# An antibody interface with a DUF2442 protein

The starting design is an antibody Fv that rests on a DUF2442 domain-containing protein from Pseudomonadota through both its heavy chain (HC) and light chain (LC). All structures and binding effects described here come from computation, not measurement.

Target: MTISAKNVYFEKDCMWVELSDARTIGVPLVWFPRLVGASLEQLNQYELSPRGIHWDNLNEDISVEGLLKGQGDFGIFSKQSA

Starting design: VH: EVQLVESGGGLVQPKGSLKLSCAASGFILRFVAMNWVRQAPGKGLEWVARIRSYVRDYVTYYADSVKDRFTISRDDSQSMLYLQMNNLKTEDTAMYYCVRGYFDYWGQGTSVTVSS VL: DIQMTQSPASLSASVGETVTITCRASGNINNLLAWFQQKQGKSPQLLVYNGKVLQDGVPSRFSGSGSGTQYSLKINSLQPEDFGSYYCQHDTRKSVTFGGGTKLEIK

Structure prediction before any mutation:
């Protein structure tokens, strides 16, 4: 069974992702530097796919599988301290 | 530590073929897009090709100058990126860089010379 | 495709000076612009992305600015290690275009 994102919203310094299994997870925006500097209008221009969340306007793609494993930018926690 | 190591460059005659490889380490290749960028001697940077990640079904894009002659591919299980170059021309002579999708990490490059 | 016009093509400056390099797009690129530094014999390195965001590890004397079709890279108080070539870049996801480059030389 593949868990996908159904909806995404932004509050403070977090991205909140509603999943197809009824969970909601909070993800620090600092994990994804290209989202940190974006306006709310830009952040809301995402597209959902079976495997991810995509921002063509920001050149960002996020894996839902990666989020569920607690992975940030490029599948590791490389940017958490920023 | 992120590392990108290119190999497979060399001297080749026009209309010949060459396959470049890039070994990726220090990150999970499966989740990131990858690029090839080239630089002819004494010239600027020219993007060559991109392959999207597993998350975007490995969709590929090419610069017009190489379309139908070059093929970008990847093997995520071995953390490898490839560039198959066919029907080579003298204007393909360049240093070829393996580049992570955000352009935040570049390999050291592998040199390709197309000359008779 | 969006064309990127970078100027000047070359620039001479002394250590301690402030320089500005500009990049003009043929259409609105919505801040999807990056700046790269390439020292002679080395691979390019990312300095700035999304128009103004400084890459981790890049000194604060570098800054990006601009919007729409015109963008600039400013280098305050040049250091000896700042000499080299600089490129702007626009990435549409389906294609990538670099500017023609600016060679920054020591005066």
């Amino acid at each position: 069974m593949t868990i996908s994102a159904k909806n995404v919203y932004f509050e403070k310094d977090c991205m909140w992702v509603e999943l197809s299994d009824a969970r909601t997870i909070g993800v620090p925006l600092v994990w994804f530097p290209r989202l940190v500097g974006a306006s709310l209008e830009q952040l809301n221009q995402y597209e959902l796919s079976p495997r991810g969340i995509h921002w063509d306007n920001l050149n960002e793609d996020i894996s839902v599988e990666g989020l569920l494993k607690g992975q940030g930018d490029f599948g590791i926690f490389s940017k958490q301290s920023a | 530590e992120v590392q990108l190591v290119e190999s497979g460059g060399g001297l080749v005659q026009p209309k010949g073929s060459l396959k470049l490889s890039c070994a990726a380490s220090g990150f999970i290749l499966r989740f990131v897009a990858m690029n090839w960028v080239r630089q002819a001697p004494g010239k600027g940077l020219e993007w060559v090709a991109r392959i999207r990640s597993y998350v975007r079904d490995y969709v590929t894009y090419y610069a017009d100058s190489v379309k139908d002659r070059f093929t970008i591919s990847r093997d995520d299980s071995q953390s490898m990126l490839y560039l198959q170059m066919n029907n080579l021309k003298t204007e393909d002579t360049a240093m070829y860089y393996c580049v992570r999708g955000y352009f935040d990490y570049w390999g050291q490059g592998t040199s390709v010379t197309v000359s008779s | 495709d969006i064309q990127m016009t970078q100027s000047p093509a070359s620039l001479s400056a002394s250590v301690g000076e402030t320089v500005t390099i500009t990049c003009r797009a043929s259409g609105n690129i919505n801040n999807l612009l990056a700046w790269f530094q390439q020292k002679q014999g080395k691979s390019p390195q990312l300095l700035v992305y999304n128009g103004k965001v400084l890459q981790d590890g890049v000194p604060s004397r570098f800054s990006g600015s601009g919007s729409g079709t015109q963008y600039s890279l400013k280098i305050n108080s040049l250091q000896p290690e700042d000499f080299g070539s600089y490129y702007c870049q626009h990435d549409t996801r389906k294609s990538v275009t670099f500017g023609g480059g600016t060679k920054l030389e020591i005066k």

Numbering is sequential along each chain, and residues without a chain label belong to the target. HC R30, HC R52, HC R56 and LC R93 form salt bridges with acidic residues, while HC D57 pairs with R51. HC F31 lies over S63 and G66, and HC Y102 and LC Y49 meet R34.

## CDR-L2, CDR-H3 and their surroundings

The first variant combines LC V53Y and LC D56N, at CDR-L2 positions without lasting target contacts. When evaluated, the pair helps predicted binding and becomes the baseline, the design that subsequent variants modify. LC Y53 lies against G37 and hydrogen-bonds to its backbone, making it the likelier contributor, since LC N56 stays unengaged.

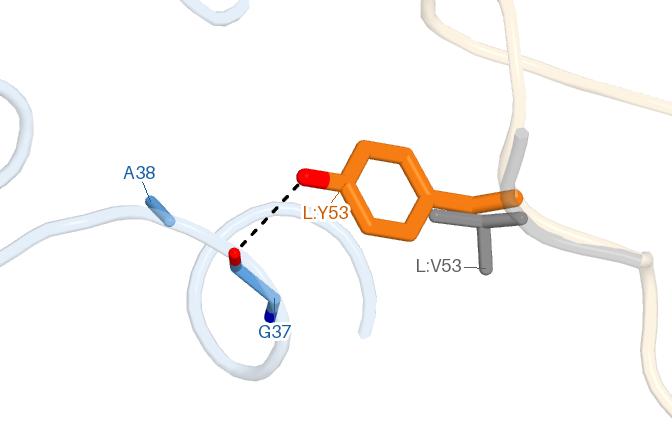
LC V53Y near G37 and A38, with the old side chain gray, the new orange and target residues blue. The close-ups each come from a single predicted structure, whose polar contacts are dashed; the text goes by what most predictions agree on, which may be fewer bonds.

Next come HC R56S, LC Y49Q, LC N50W and LC Y53T. The arginine pairs with E47 and D61, while the light-chain residues contact R34, G37 and L58. This variant is predicted to bind far less tightly than the baseline. No reliable placement emerges, leaving the cause unresolved.

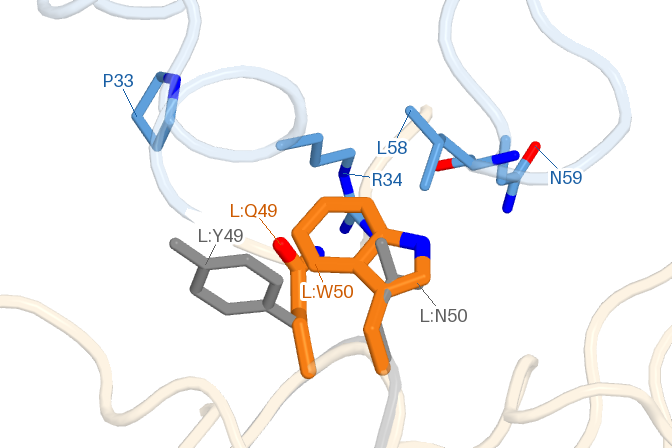
LC N50W and LC Y49Q, overlaid on the baseline pose near P33, R34 and L58.

HC R30Y and HC Y102H replace the salt-bridge partner of E65 and a tyrosine touching R34, E60 and D73. Following these replacements, the binder is expected to bind less tightly. Both new residues form hydrogen bonds, but these may not compensate for the lost charge pair and smaller ring.

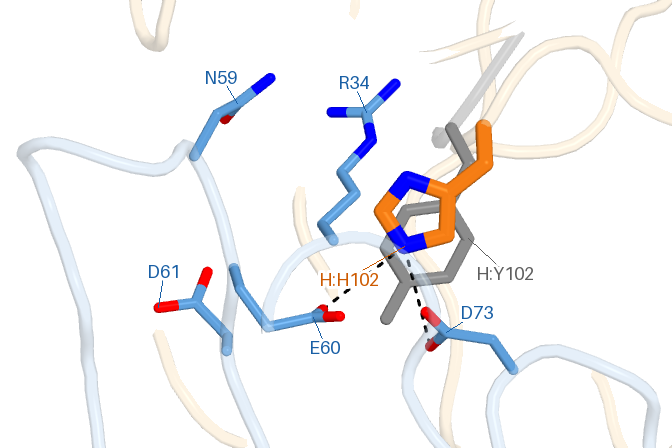
HC Y102H near R34, E60 and D73.

HC R30K and HC Y102F revisit those sites alongside LC T92S, at an unengaged position, and LC R93D, at an arginine paired with D56 and D61. Their net effect is to reduce predicted binding. HC K30 keeps the E65 bridge, whereas LC D93 sits near the like-charged D56, suggesting repulsion.

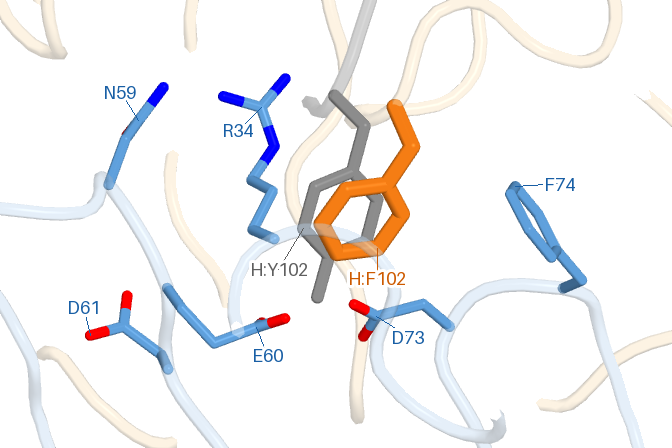
HC Y102F near R34, E60, D73 and F74.

LC N50H replaces an asparagine hydrogen-bonded to R34 and the L58 backbone, and LC Q55L a glutamine without steady contacts. On evaluation they help predicted binding, and both enter the baseline. LC H50 keeps the backbone bond while packing against R34 and L58, a plausible benefit of its ring. LC L55 remains unengaged.

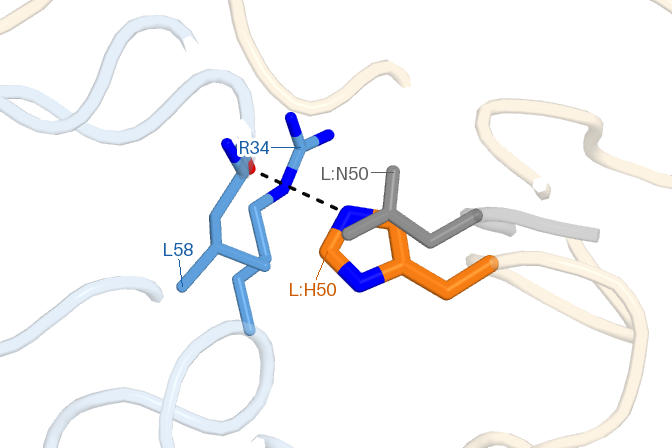
LC N50H beside R34 and L58.

HC Y102F and LC T92S now appear by themselves. The tyrosine hydrogen-bonds to R34, E60 and D61, while the threonine has no stable partner. The modelled complex is about as tight as the baseline, so neither is kept. HC F102 still lies against R34, suggesting that the hydroxyl is dispensable.

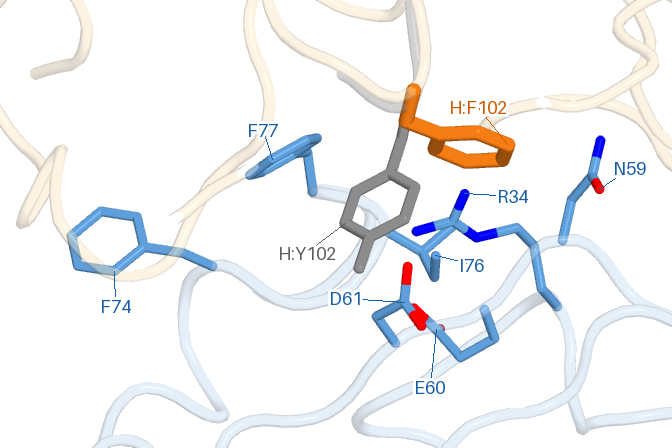
HC Y102F near R34, E60 and D61.

## The acidic patch and its flanks

LC Y53H and LC R93Y alter the tyrosine on G37 and the arginine bridging D56 and D61. With them, the binder is expected to hold the target less tightly. LC H53 only grazes G37, and LC Y93 meets D56 without a complementary charge. Either loss could be responsible.

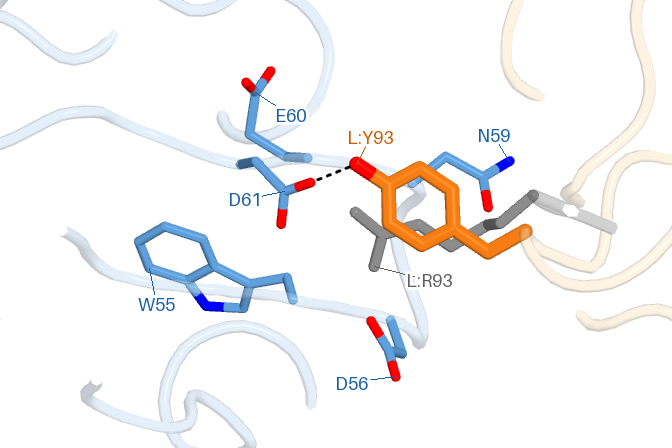
LC R93Y near D56, N59 and D61.

HC R30G and HC R56Y replace arginines serving E65, E47 and D61, while LC L32W and LC H50S replace residues resting on L58. The result is a large fall in predicted binding. The complex cannot be modelled with confidence, although removing positive charge opposite acidic residues is a plausible cause.

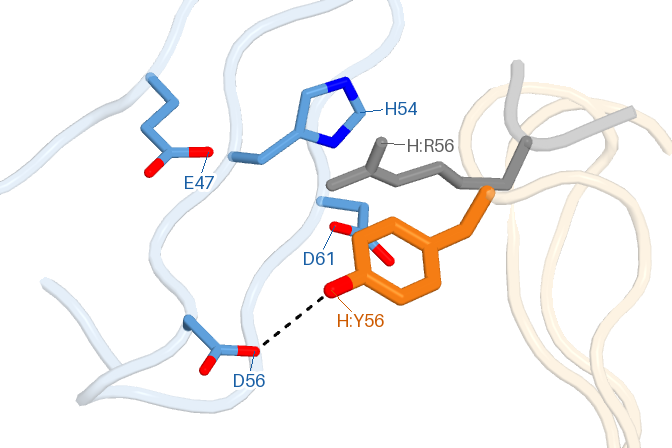
HC R56Y with E47, H54, D56 and D61.

HC I28V shortens a residue touching K69, Q71 and I76, and LC Y49I replaces a framework ring on P33 and R34. Evaluated together, they hurt predicted binding. HC V28 disengages and LC I49 retains only P33, so reduced surface coverage probably matters.

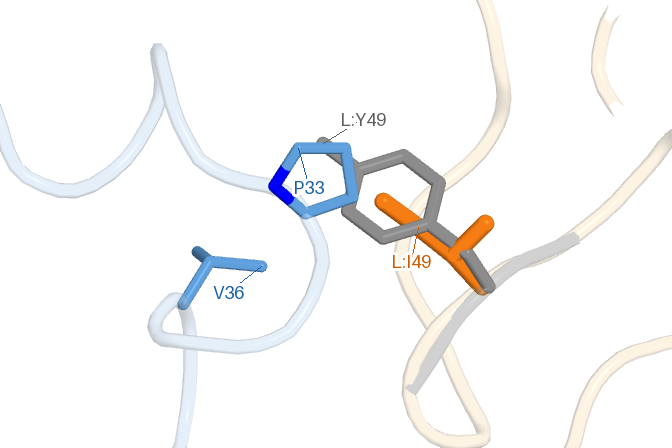
LC Y49I near P33 and V36, with the earlier binder overlaid on the new pose.

The next variant combines HC R52K, HC Y102F, LC L32Q and LC L54F. Beforehand, HC R52 pairs with D61, HC Y102 contacts R34, E60 and D61, LC L32 touches L58 and N59, and LC L54 is unengaged. The modelled complex is tighter, and all four join the baseline. The pose shifts: HC K52 reaches N59 as well as D61, HC F102 nestles against P33, R34 and F74, and LC Q32 merely brushes L58. Since the phenylalanine brought no gain earlier, the benefit may depend on this rearrangement.

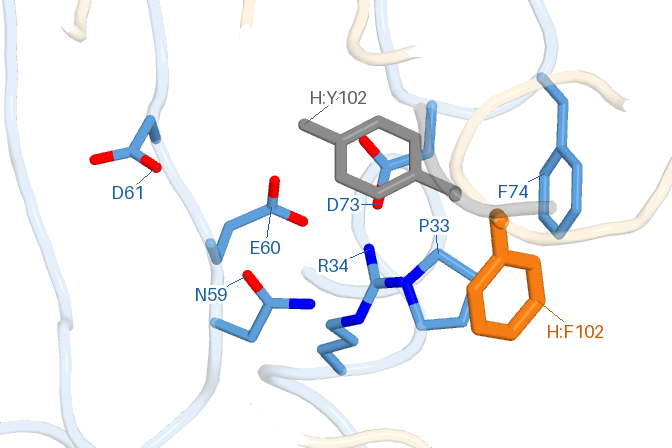
HC Y102F near P33, R34 and F74.

## CDR-L3 and the heavy-chain loops

HC I28T and LC R93N replace the isoleucine on Q71 and I76 and the arginine now lying along D56 and N59. Afterward, the binder is expected to bind less tightly. The pose moves, HC T28 disengages, LC N93 touches only D56, and HC F31 loses much of its packing, which may explain the decline.

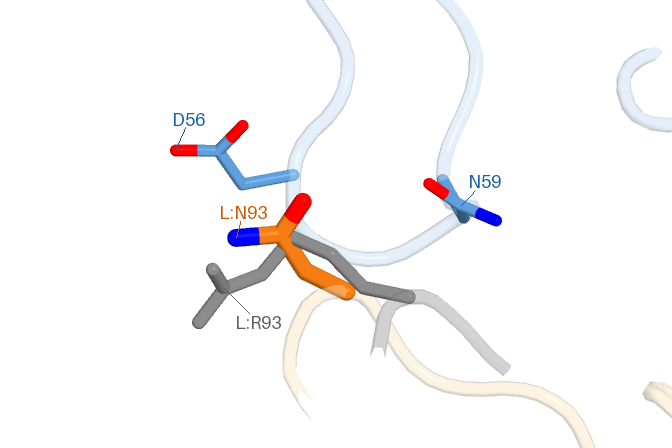
LC R93N beside D56 and N59.

LC R93N is then paired with LC T92S, at a threonine whose backbone now bonds to N59. The effect is to reduce predicted binding. LC S92 loses that bond, while LC N93 touches N59 and bonds to the D56 backbone. The shorter, neutral asparagine may suit this acidic stretch less well than arginine.

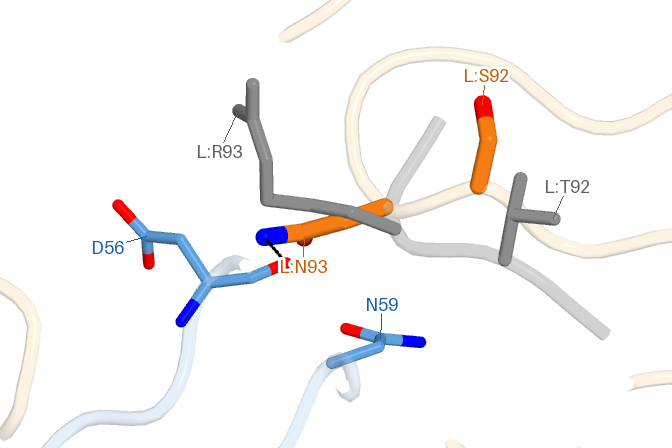
LC R93N and LC T92S beside D56 and N59.

Another variant carries HC F31Q, HC Y54W, HC R100Y and LC R93K. The old residues touch, respectively, the surface from S63 to Q71; R51, S63 and E65; F74; and D56 and N59. When assessed, the set hurts predicted binding. HC Y100 keeps F74 and LC K93 pairs with D56, but HC Q31 covers less surface and HC W54 contacts only R51, perhaps outweighing the new bridge.

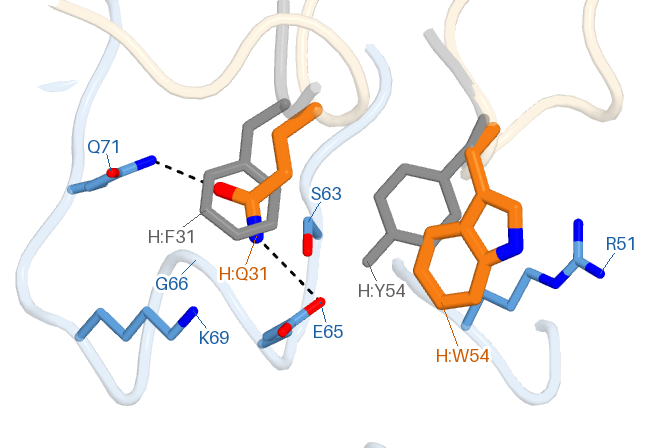
HC F31Q and HC Y54W near R51, S63, E65 and K69.

HC F102L and LC R93D replace the ring on P33, R34 and F74 and the arginine on D56 and N59. The computed complex is weaker than the baseline. HC L102 keeps the same partners, whereas LC D93 loses D56, so the added negative charge is the likelier cause.

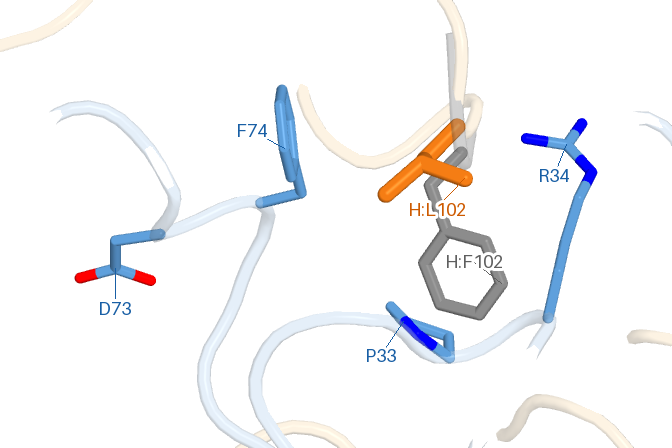
HC F102L near P33, R34 and F74.

HC R50G removes an arginine close to the like-charged R34, and LC F54V changes an unengaged residue. Following both, the binder is predicted to bind about as tightly, and the baseline stands. Neither new residue engages the target, and losing the bridge between HC K52 and D61 may offset any relief from repulsion.

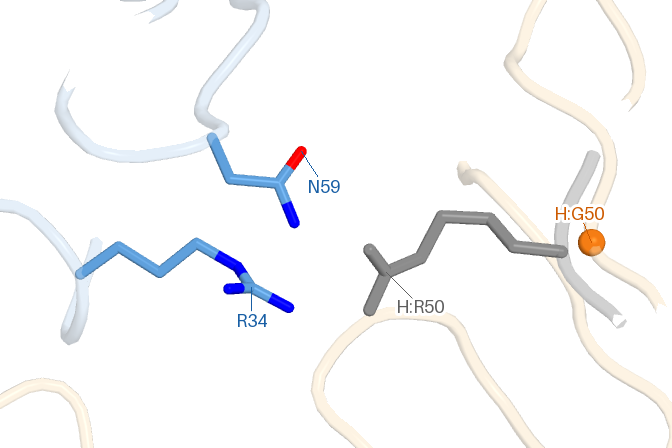
HC R50G near R34 and N59.

HC F31W, HC R56Q, LC Y49G and LC T92Y alter, respectively, the ring over G66, the partner of D56 and D61, the contact with P33 and the residue bonded to N59. Their combined effect is to cut predicted binding sharply. Without a dependable structure, crowding, lost charge and lost packing cannot be distinguished.

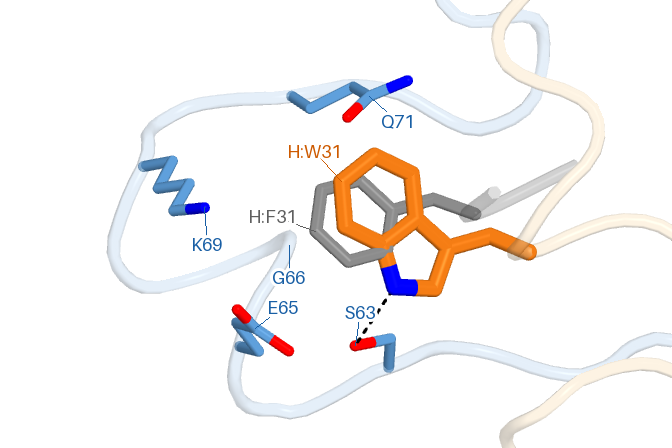
HC F31W with S63, E65, G66, K69 and Q71.

HC R30K and HC V32Y replace the partner of E65 and a valine skimming Q71. On evaluation they neither help nor hurt predicted binding, and are not retained. HC K30 preserves the salt bridge and HC Y32 only brushes Q71, G72 and D73, apparently adding little.

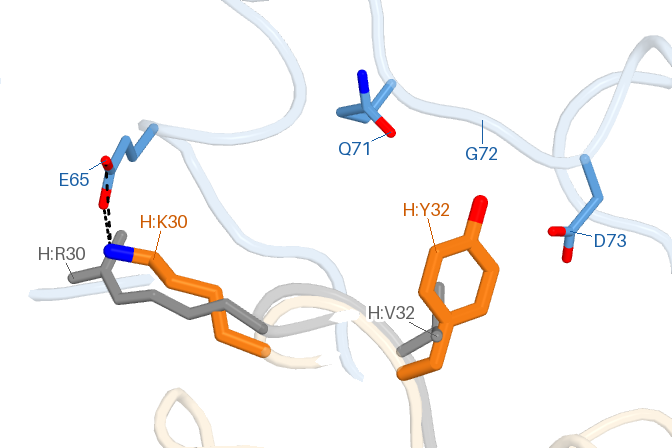
HC V32Y and HC R30K near E65, Q71 and D73.

## The interface as a whole

The best design carries HC R52K and HC Y102F, together with the LC replacements L32Q, N50H, V53Y, L54F, Q55L and D56N. It is predicted to bind far more tightly than the start, through a confidently modelled interface.

Final design: VH: EVQLVESGGGLVQPKGSLKLSCAASGFILRFVAMNWVRQAPGKGLEWVARIKSYVRDYVTYYADSVKDRFTISRDDSQSMLYLQMNNLKTEDTAMYYCVRGFFDYWGQGTSVTVSS VL: DIQMTQSPASLSASVGETVTITCRASGNINNQLAWFQQKQGKSPQLLVYHGKYFLNGVPSRFSGSGSGTQYSLKINSLQPEDFGSYYCQHDTRKSVTFGGGTKLEIK

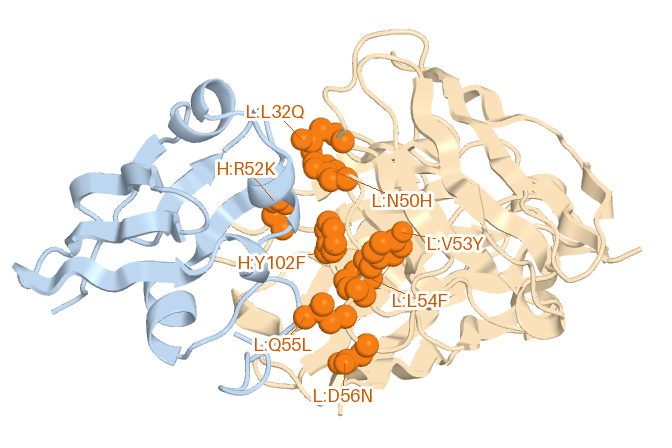
The final complex, with the target pale blue, the binder pale orange and side chains differing from the start as orange spheres.

The predictions favor positive side chains facing the target's acidic residues: lysine at HC 52 and arginine at HC 56 and LC 93 around D56 and D61, and either residue at HC 30 opposite E65. They also favor substantial packing from HC I28 on I76, HC F31 around G66 and HC Y54 on R51 and S63. Around P33, R34 and G37, the preferred designs carry rings at HC 102, LC 49, LC 50 and LC 53.

Because replacements always come in groups, individual assignments remain inferences. Still, every variant replacing LC R93 has weaker predicted binding, even with lysine, and each of the largest losses combines removal of HC R56 with a change at LC 49 or LC 50. The predictions therefore favor keeping both arginines, avoiding negative charge beside D56, and preserving the bulk of HC I28 and LC Y49.